Client: The target is an endospore appendages core domain-containing protein: MSSCNCSTTTLSCCPEKIFVQDQVCTPWQAVGDATAVTIPLFQNNINQNIIGTGFVKYEVGSATLPIQIVFLNSAGGTINTETVTLGSSLAFTIRRFDVIQAIIPIGADILFQGEFCITTRYSV

The starting antibody Fv, numbered sequentially along each chain, is: VH: QVQLVQSGAEVKKPGASVKVSCKASGYIFTLFSMHWVRQAPGQGLEWMGWIQPLFGETNYAQKVQGRVTMTADTSTSTAYMDLRSLRSDDTAVYYCARQNYEGGMDVWGQGTTVTVSS VL: DIVMTQTPLSLSVTPGQPASISCKSSQSLLTLYGKTKLYWYLQKPGQPPQLLIYEASNRDSGVPDRFSGSGSGTDFTLKISRVEAEDVGIYYCMQKLQAPFTFGQGTKVEIK

Modelled complex:
């Protein structure tokens, strides 16, 4: 069956794009250290540009120690950086990204925990 | 491959300043803290400080506090260590080293020899 | 500051024989969550240091299994089950529990 097939003599057809949508949810945690700690949240392993909609929750930690959520492209360029405080969340929609990470501030022996969810969409 | 490539050797007089560069490649520069460690001739290793490149947070060893500034240029993936008011006992090889996810310094630069002499 | 003390400071080993290096910290390196902030580095002649062991007992990627770390609290040991010519250099322990991060004095390992 052709998605662009015309019943008249019109010669122009546009193939319909097929989109894949995947959702991943996972807890994240880290124990704070005498240096900043980096947690990978998401890595795009598909050779396609993706659109991501999701959230990062910061559920356990310190009210005085916010975390940073960083969105990066494959070249390591920063697309966006957001701050999340304890008890809050970041909801996002972002395009053309490859990496999402959390940076945990200095906080020796402080447990940091939360949840990360993302729904990605890309064409095949 | 993950690499740290440092600037070349420097000869300085007491009271001068030196700025050592450390160019990172093969990984996402903003993900990991960068440490600076020095080694005086025939001596052991001495930690000087670290920087988190994304937001510029630093922590310096007390021995060099007030004389050192560590910076990072995320557009060039280059870390810098600026040491001022040089003394003869600052003569050393200066290394940059990347911290990995496990907290170890798993990749080191080749070292930069700084000689402070009258 | 946490003082790191290595013994011996120098070690001559017949090739193929074991070697053992002790590292003591002036205070416990154990965190509340069970991690030990003790690291071992090897500096071969003319080279920068290289990571051998992280968190007291875990080998870094690519480190031969003849290297092993053990210990907890304040007393740590690096063992080389069979010393090879490529193992010559200066071994350092390092704590990363609190700044300033500190190294032991180093242990020079030589072949007899």
């Amino acid at each position: 069956m052709s998605s662009c097939n015309c019943s008249t003599t019109t010669l122009s057809c546009c193939p319909e794009k097929i989109f894949v949508q995947d959702q991943v949810c996972t807890p994240w945690q880290a124990v704070g250290d005498a240096t900043a700690v980096t947690i990978p949240l998401f890595q795009n392993n598909i050779n396609q540009n993706i659109i991501g909609t999701g959230f990062v929750k910061y559920e356990v930690g310190s009210a005085t120690l916010p975390i940073q959520i960083v969105f990066l492209n494959s070249a390591g360029g920063t697309i966006n950086t957001e701050t999340v405080t304890l008890g809050s969340s970041l909801a996002f929609t972002i395009r053309r990204f490859d990496v999402i990470q959390a940076i945990i501030p200095i906080g020796a022996d402080i447990l940091f925990q939360g949840e990360f969810c993302i729904t990605t969409r890309y064409s095949v | 491959q993950v690499q740290l490539v440092q600037s070349g050797a420097e000869v300085k007089k007491p009271g001068a300043s030196v700025k050592v560069s450390c160019k990172a490649s093969g990984y996402i520069f903003t993900l990991f803290s960068m440490h600076w460690v020095r080694q005086a001739p025939g001596q052991g290793l001495e930690w000087m400080g670290w920087i988190q490149p994304l937001f510029g947070e630093t922590n310096y060893a007390q021995k060099v506090q007030g004389r050192v500034t560590m910076t990072a240029d995320t557009s060039t993936s280059t870390a810098y260590m600026d040491l001022r008011s040089l003394r003869s006992d600052d003569t050393a090889v200066y290394y940059c080293a990347r911290q990995n996810y496990e907290g170890g310094m798993d990749v080191w630069g080749q070292g930069t020899t700084v000689t402070v002499s009258s | 500051d946490i003082v790191m003390t290595q013994t011996p400071l120098s070690l001559s080993v017949t090739p193929g024989q074991p070697a053992s290096i002790s590292c003591k910290s002036s205070q416990s390196l154990l965190t509340l969550y069970g991690k030990t902030k003790l690291y071992w580095y090897l500096q071969k002649p003319g080279q920068p240091p290289q990571l051998l062991i992280y968190e007291a007992s875990n080998r870094d990627s690519g480190v031969p299994d003849r290297f092993s770390g053990s210990g907890s609290g304040t007393d740590f040991t690096l063992k080389i089950s069979r010393v090879e010519a490529e193992d010559v250099g200066i071994y350092y322990c390092m704590q990363k529990l609190q700044a300033p991060f500190t190294f032991g004095q180093g242990t020079k390992v030589e072949i007899k």

Consultant: All structures and binding changes here are computed predictions, not experimental observations.

Client: What does heavy S33N do? Ser33 only grazes target Ala36.

Consultant: It comes out behind the starting design in the prediction, so the start remains the current lead. The modelled complex is too uncertain to show why.

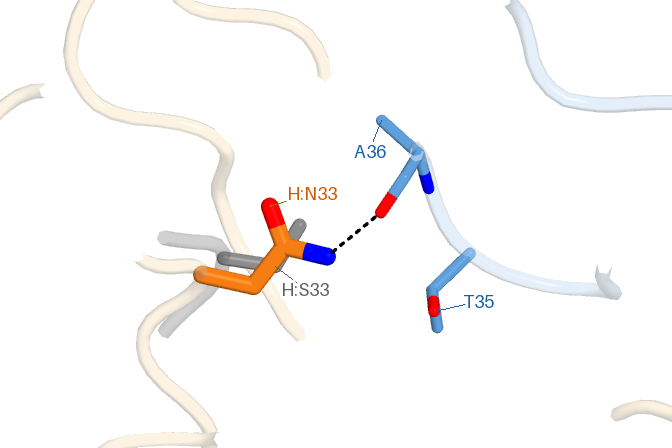
Heavy S33N near target Thr35 and Ala36, with the old side chain gray, the new one orange and target residues blue. Each close-up shows one of several predicted models, with close polar atoms joined by dashes; only those that persist from model to model count as bonds in the text.

Client: And heavy I28Y? Ile28, in CDR-H1, rests against target Leu72 and Gly76.

Consultant: Predicted binding is greatly improved, making this the current lead. Tyr28 keeps both contacts, reaches target Val99 and hydrogen-bonds to target Asp98. Its ring probably covers more of this hydrophobic patch while placing a hydroxyl beside the acid.

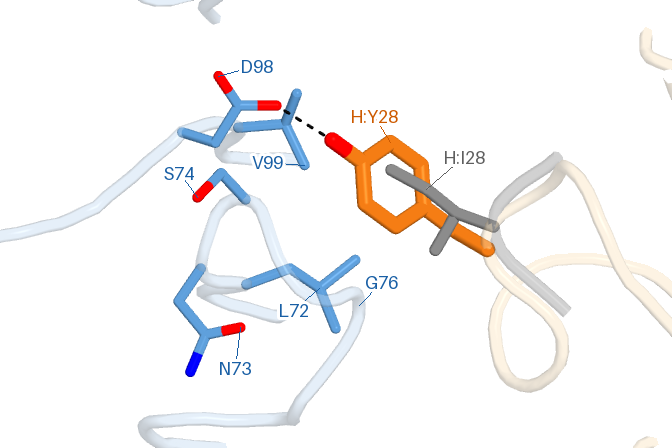
Heavy I28Y with target Leu72, Gly76, Asp98 and Val99.

Client: Heavy Phe55 lies against target Gln68 and Ile103. How does F55L fare?

Consultant: Predicted binding is essentially unchanged, and Phe55 stays. Leucine keeps the Gln68 contact but loses Ile103, suggesting that the ring is not essential here.

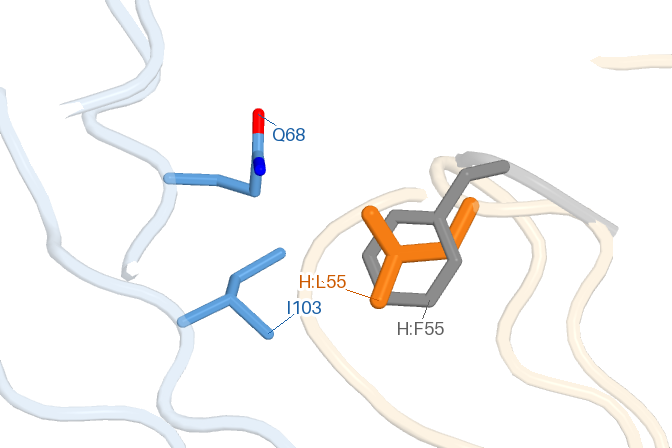
Heavy F55L with target Gln68 and Ile103.

Client: What about light K96R? Lys96 forms a salt bridge with target Asp33, and both touches and hydrogen-bonds to target Thr35.

Consultant: The swap is predicted to be harmless but offers no gain, so it is not kept. Arginine preserves the salt bridge and hydrogen bond, so either positive side chain seems to suit this target loop.

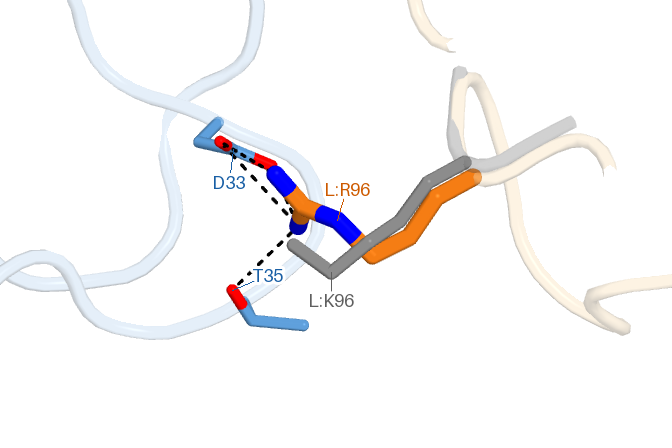
Light K96R with target Asp33 and Thr35.

Client: Suppose light K96R comes with heavy Y28T, replacing the tyrosine that meets target Leu72, Gly76, Asp98 and Val99?

Consultant: That variant comes out far behind the current lead in the prediction. Light Arg96 keeps its polar bonds, but heavy Thr28 makes no lasting contact. Since K96R alone is neutral, losing the tyrosine is the likely cause.

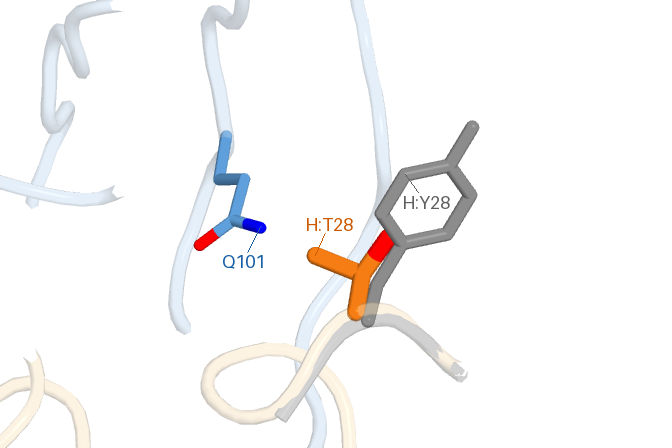
Heavy Y28T near target Gln101, with the old binder laid onto the new pose.

Client: And heavy Y28H, putting a different ring against that same patch?

Consultant: The predicted effect is strongly negative. His28 touches target Leu72 and Gly76 but misses Val99 and Asp98. A ring alone appears insufficient without tyrosine's reach.

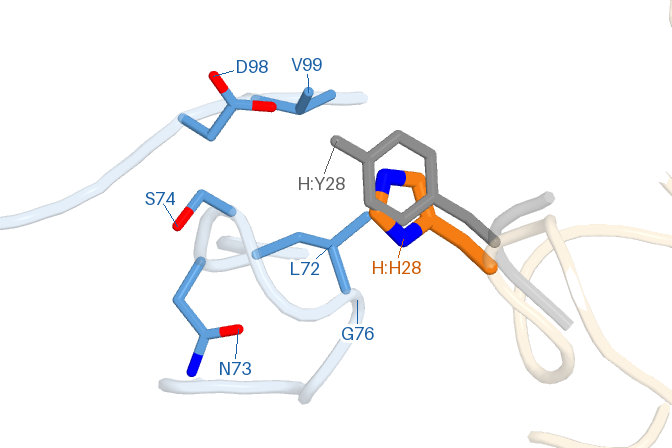
Heavy Y28H with target Leu72, Gly76, Asp98 and Val99.

Client: Heavy Leu54, in CDR-H2, sits against target Val70 and Ile103. What happens with L54Q?

Consultant: Predicted binding is sharply reduced. Glutamine keeps both contacts and even adds hydrogen bonds to target Thr78 and Thr81. These may fail to repay the cost of stripping water from an amide beside hydrophobic strand residues.

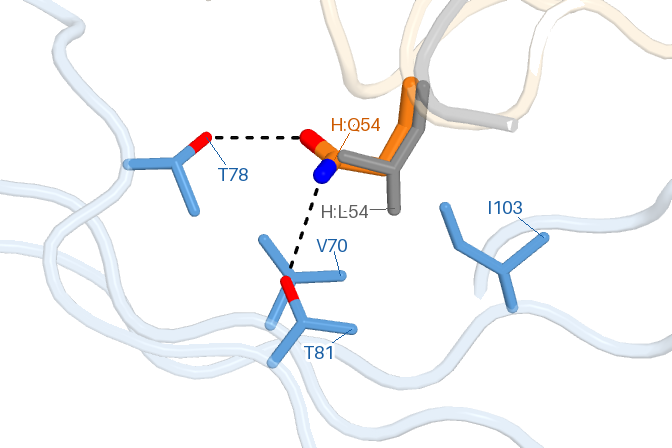
Heavy L54Q with target Val70, Thr78, Thr81 and Ile103.

Client: How about heavy L31V/S33N? Leu31 touches target Thr38, Val70, Leu72 and Gln101, with a backbone hydrogen bond to Thr38, while Ser33 skims target Ala36.

Consultant: The pair comes out ahead in the prediction and becomes the current lead. Val31 keeps the backbone bond and trades target Gln101 for Ile103, a more hydrophobic partner. Asn33 hydrogen-bonds to the backbone of target Ala36, a residue heavy Trp50 now touches too. S33N alone does worse in the starting design, so its effect may depend on its neighbours. No variant isolates L31V, so the credit stays with the pair.

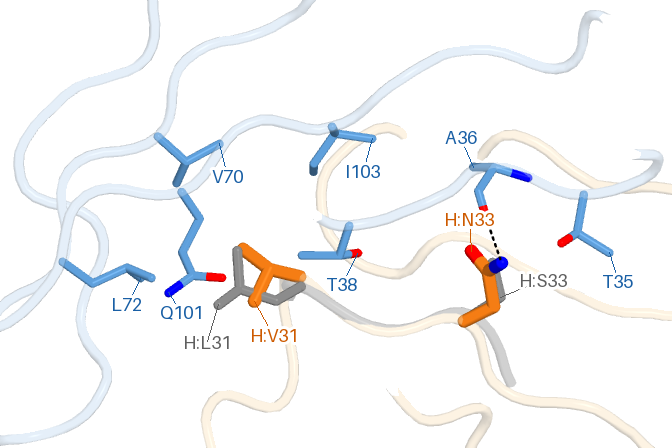
Heavy L31V/S33N with target Ala36, Thr38, Val70, Leu72, Gln101 and Ile103.

Client: Heavy Tyr101, in CDR-H3, contacts target Thr38 and Pro40 and hydrogen-bonds to target Gln101. What does Y101S do?

Consultant: It is predicted to be very harmful. No reliable arrangement emerges for the complex, but serine is plausibly too short to cover that strand as the ring does.

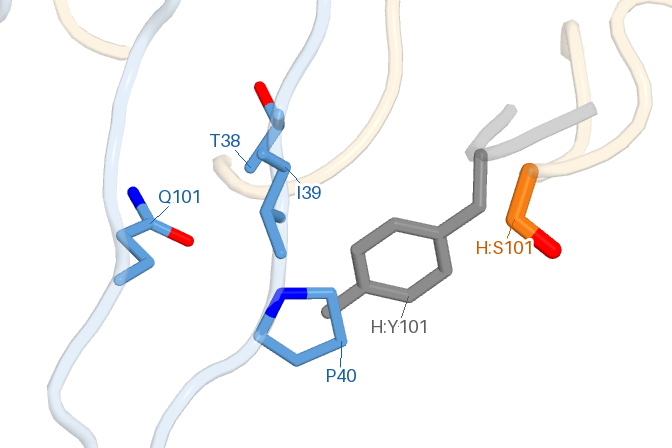
Heavy Y101S with target Thr38, Ile39, Pro40 and Gln101.

Client: And heavy Y28I with light T31S? Tyr28 spans the patch from target Leu72 to Asp98, and light Thr31 brushes target Asp109.

Consultant: Predicted binding is greatly reduced, and the new contacts cannot be placed with confidence. The earlier comparison of isoleucine and tyrosine points to heavy Y28I, though a contribution from light T31S cannot be excluded.

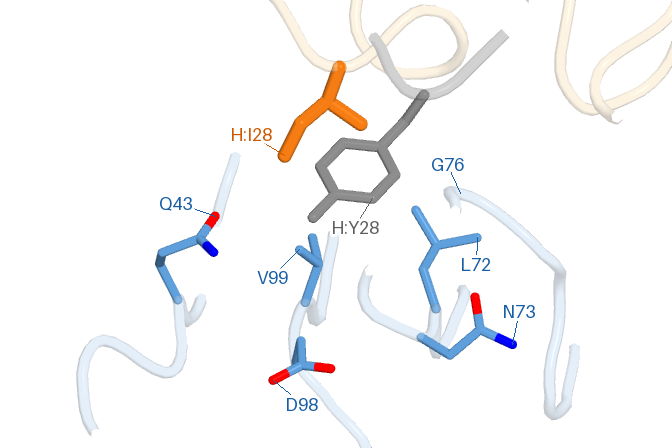
Heavy Y28I with target Leu72, Gly76, Asp98 and Val99.

Client: What about heavy Y101K with light F101V? The tyrosine meets target Thr38, Pro40 and Gln101, and the phenylalanine meets target Ala34 and Thr35.

Consultant: The predicted effect is negative. The lysine only grazes Thr38 and Pro40, and the valine hardly reaches Ala34. Light Leu32 and Tyr33 also lose their packing against target Asp109. Removing both rings probably loosens the fit, but their shares cannot be separated.

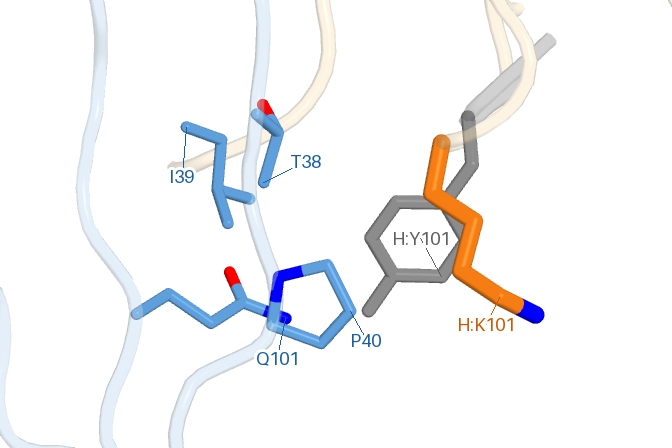
Heavy Y101K with target Thr38, Ile39, Pro40 and Gln101.

Client: How does heavy Y28V compare, given the tyrosine's contacts with target Leu72, Gly76, Asp98 and Val99?

Consultant: It falls far behind the current lead in the prediction. Like histidine, valine retains only Leu72 and Gly76, again suggesting that reach matters. Heavy Val31 also loses target Leu72, and heavy Leu54 loses target Val70.

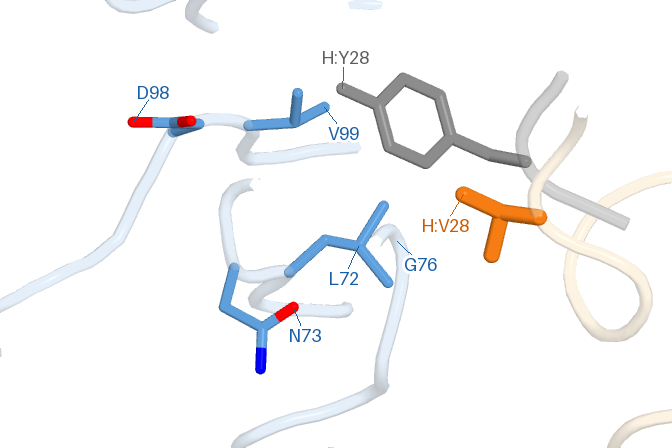
Heavy Y28V with target Leu72, Gly76, Asp98 and Val99.

Client: And heavy W50Y with light L97K? Trp50 lies against target Thr35, Ala36 and Ile106, while Leu97 has only glancing contact with target Ala34.

Consultant: Predicted binding is about the same, so neither swap is carried forward. Heavy Tyr50 keeps only Thr35, light Lys97 stays peripheral, and heavy Tyr101 gains target Ile39. The smaller ring seems tolerated, at least in this pairing.

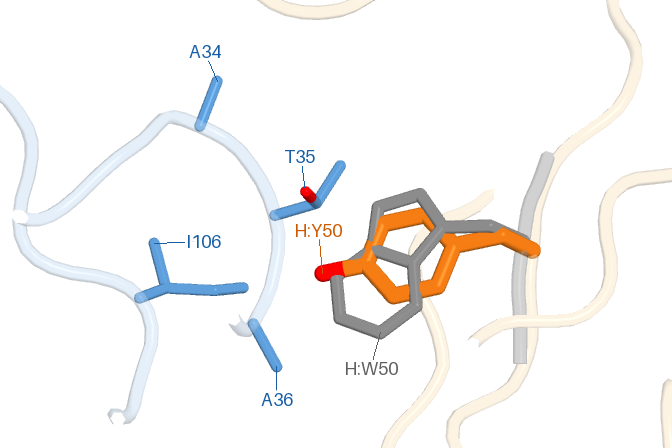
Heavy W50Y with target Ala34, Thr35, Ala36 and Ile106.

Client: Heavy Phe32 rests on target Thr38. What does F32Y change?

Consultant: It is predicted to be harmful. Tyr32 still touches Thr38, so its own contacts do not explain the result. Elsewhere, despite some new contacts, heavy Leu54 loses target Val70 and heavy Gln99 loses a hydrogen bond to the backbone of target Ala36. The hydroxyl may shift how the loops sit.

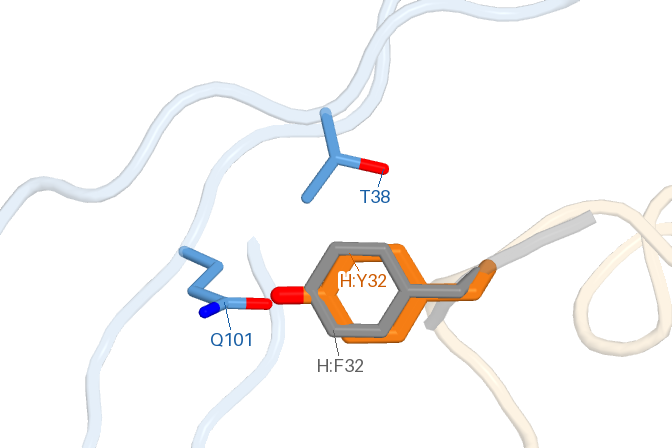
Heavy F32Y with target Thr38 and Gln101.

Client: What about heavy T30A? Thr30 makes only faint contact with target Leu72 and Thr78.

Consultant: The predicted effect is positive, and this becomes the current lead. Ala30 is just as marginal, but heavy Phe55 gains target Val70 and Thr81, and heavy Glu57 gains target Ile106. The benefit may be indirect, with a smaller side chain letting CDR-H2 settle closer.

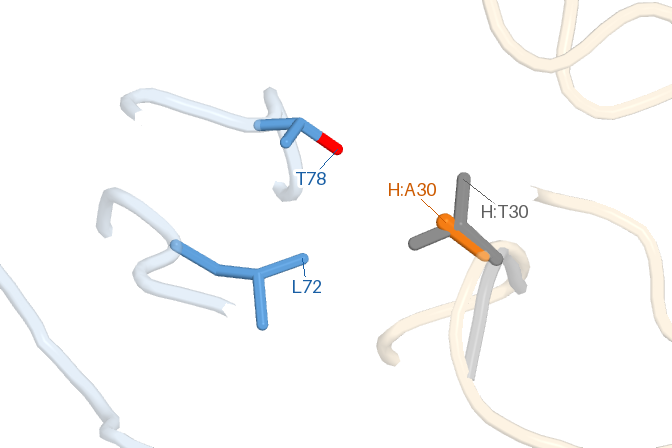
Heavy T30A with target Leu72 and Thr78.

Client: Which design ranks best overall?

Consultant: The one carrying heavy I28Y/T30A/L31V/S33N and an unchanged light chain, which comes out far ahead of the start in the prediction: VH: QVQLVQSGAEVKKPGASVKVSCKASGYYFAVFNMHWVRQAPGQGLEWMGWIQPLFGETNYAQKVQGRVTMTADTSTSTAYMDLRSLRSDDTAVYYCARQNYEGGMDVWGQGTTVTVSS VL: DIVMTQTPLSLSVTPGQPASISCKSSQSLLTLYGKTKLYWYLQKPGQPPQLLIYEASNRDSGVPDRFSGSGSGTDFTLKISRVEAEDVGIYYCMQKLQAPFTFGQGTKVEIK

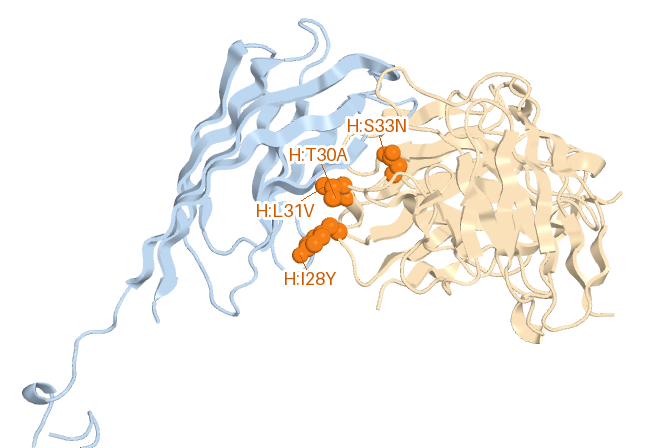
The whole final complex, with the target pale blue, the binder pale orange and side chains that differ from the start as orange spheres.

Client: So what does this target want from a binder?

Consultant: The predictions most clearly favor tyrosine at heavy 28, reaching target Asp98 and Val99; hydrophobic leucine at heavy 54, beside target Val70; and tyrosine at heavy 101, covering target Thr38 to Pro40. They also favor a small alanine at heavy 30 and the pairing of heavy Val31 with Asn33.

Around target Asp33 to Thr35, the best model retains positive charges at light 37 and 96 and a ring at light 101. Arginine is tolerated at light 96, as is leucine at heavy 55.

The predictions argue against shorter side chains at heavy 28 or serine at heavy 101, losing both chains' position 101 rings, adding a hydroxyl to heavy Phe32, and putting glutamine at heavy 54, even though it adds hydrogen bonds.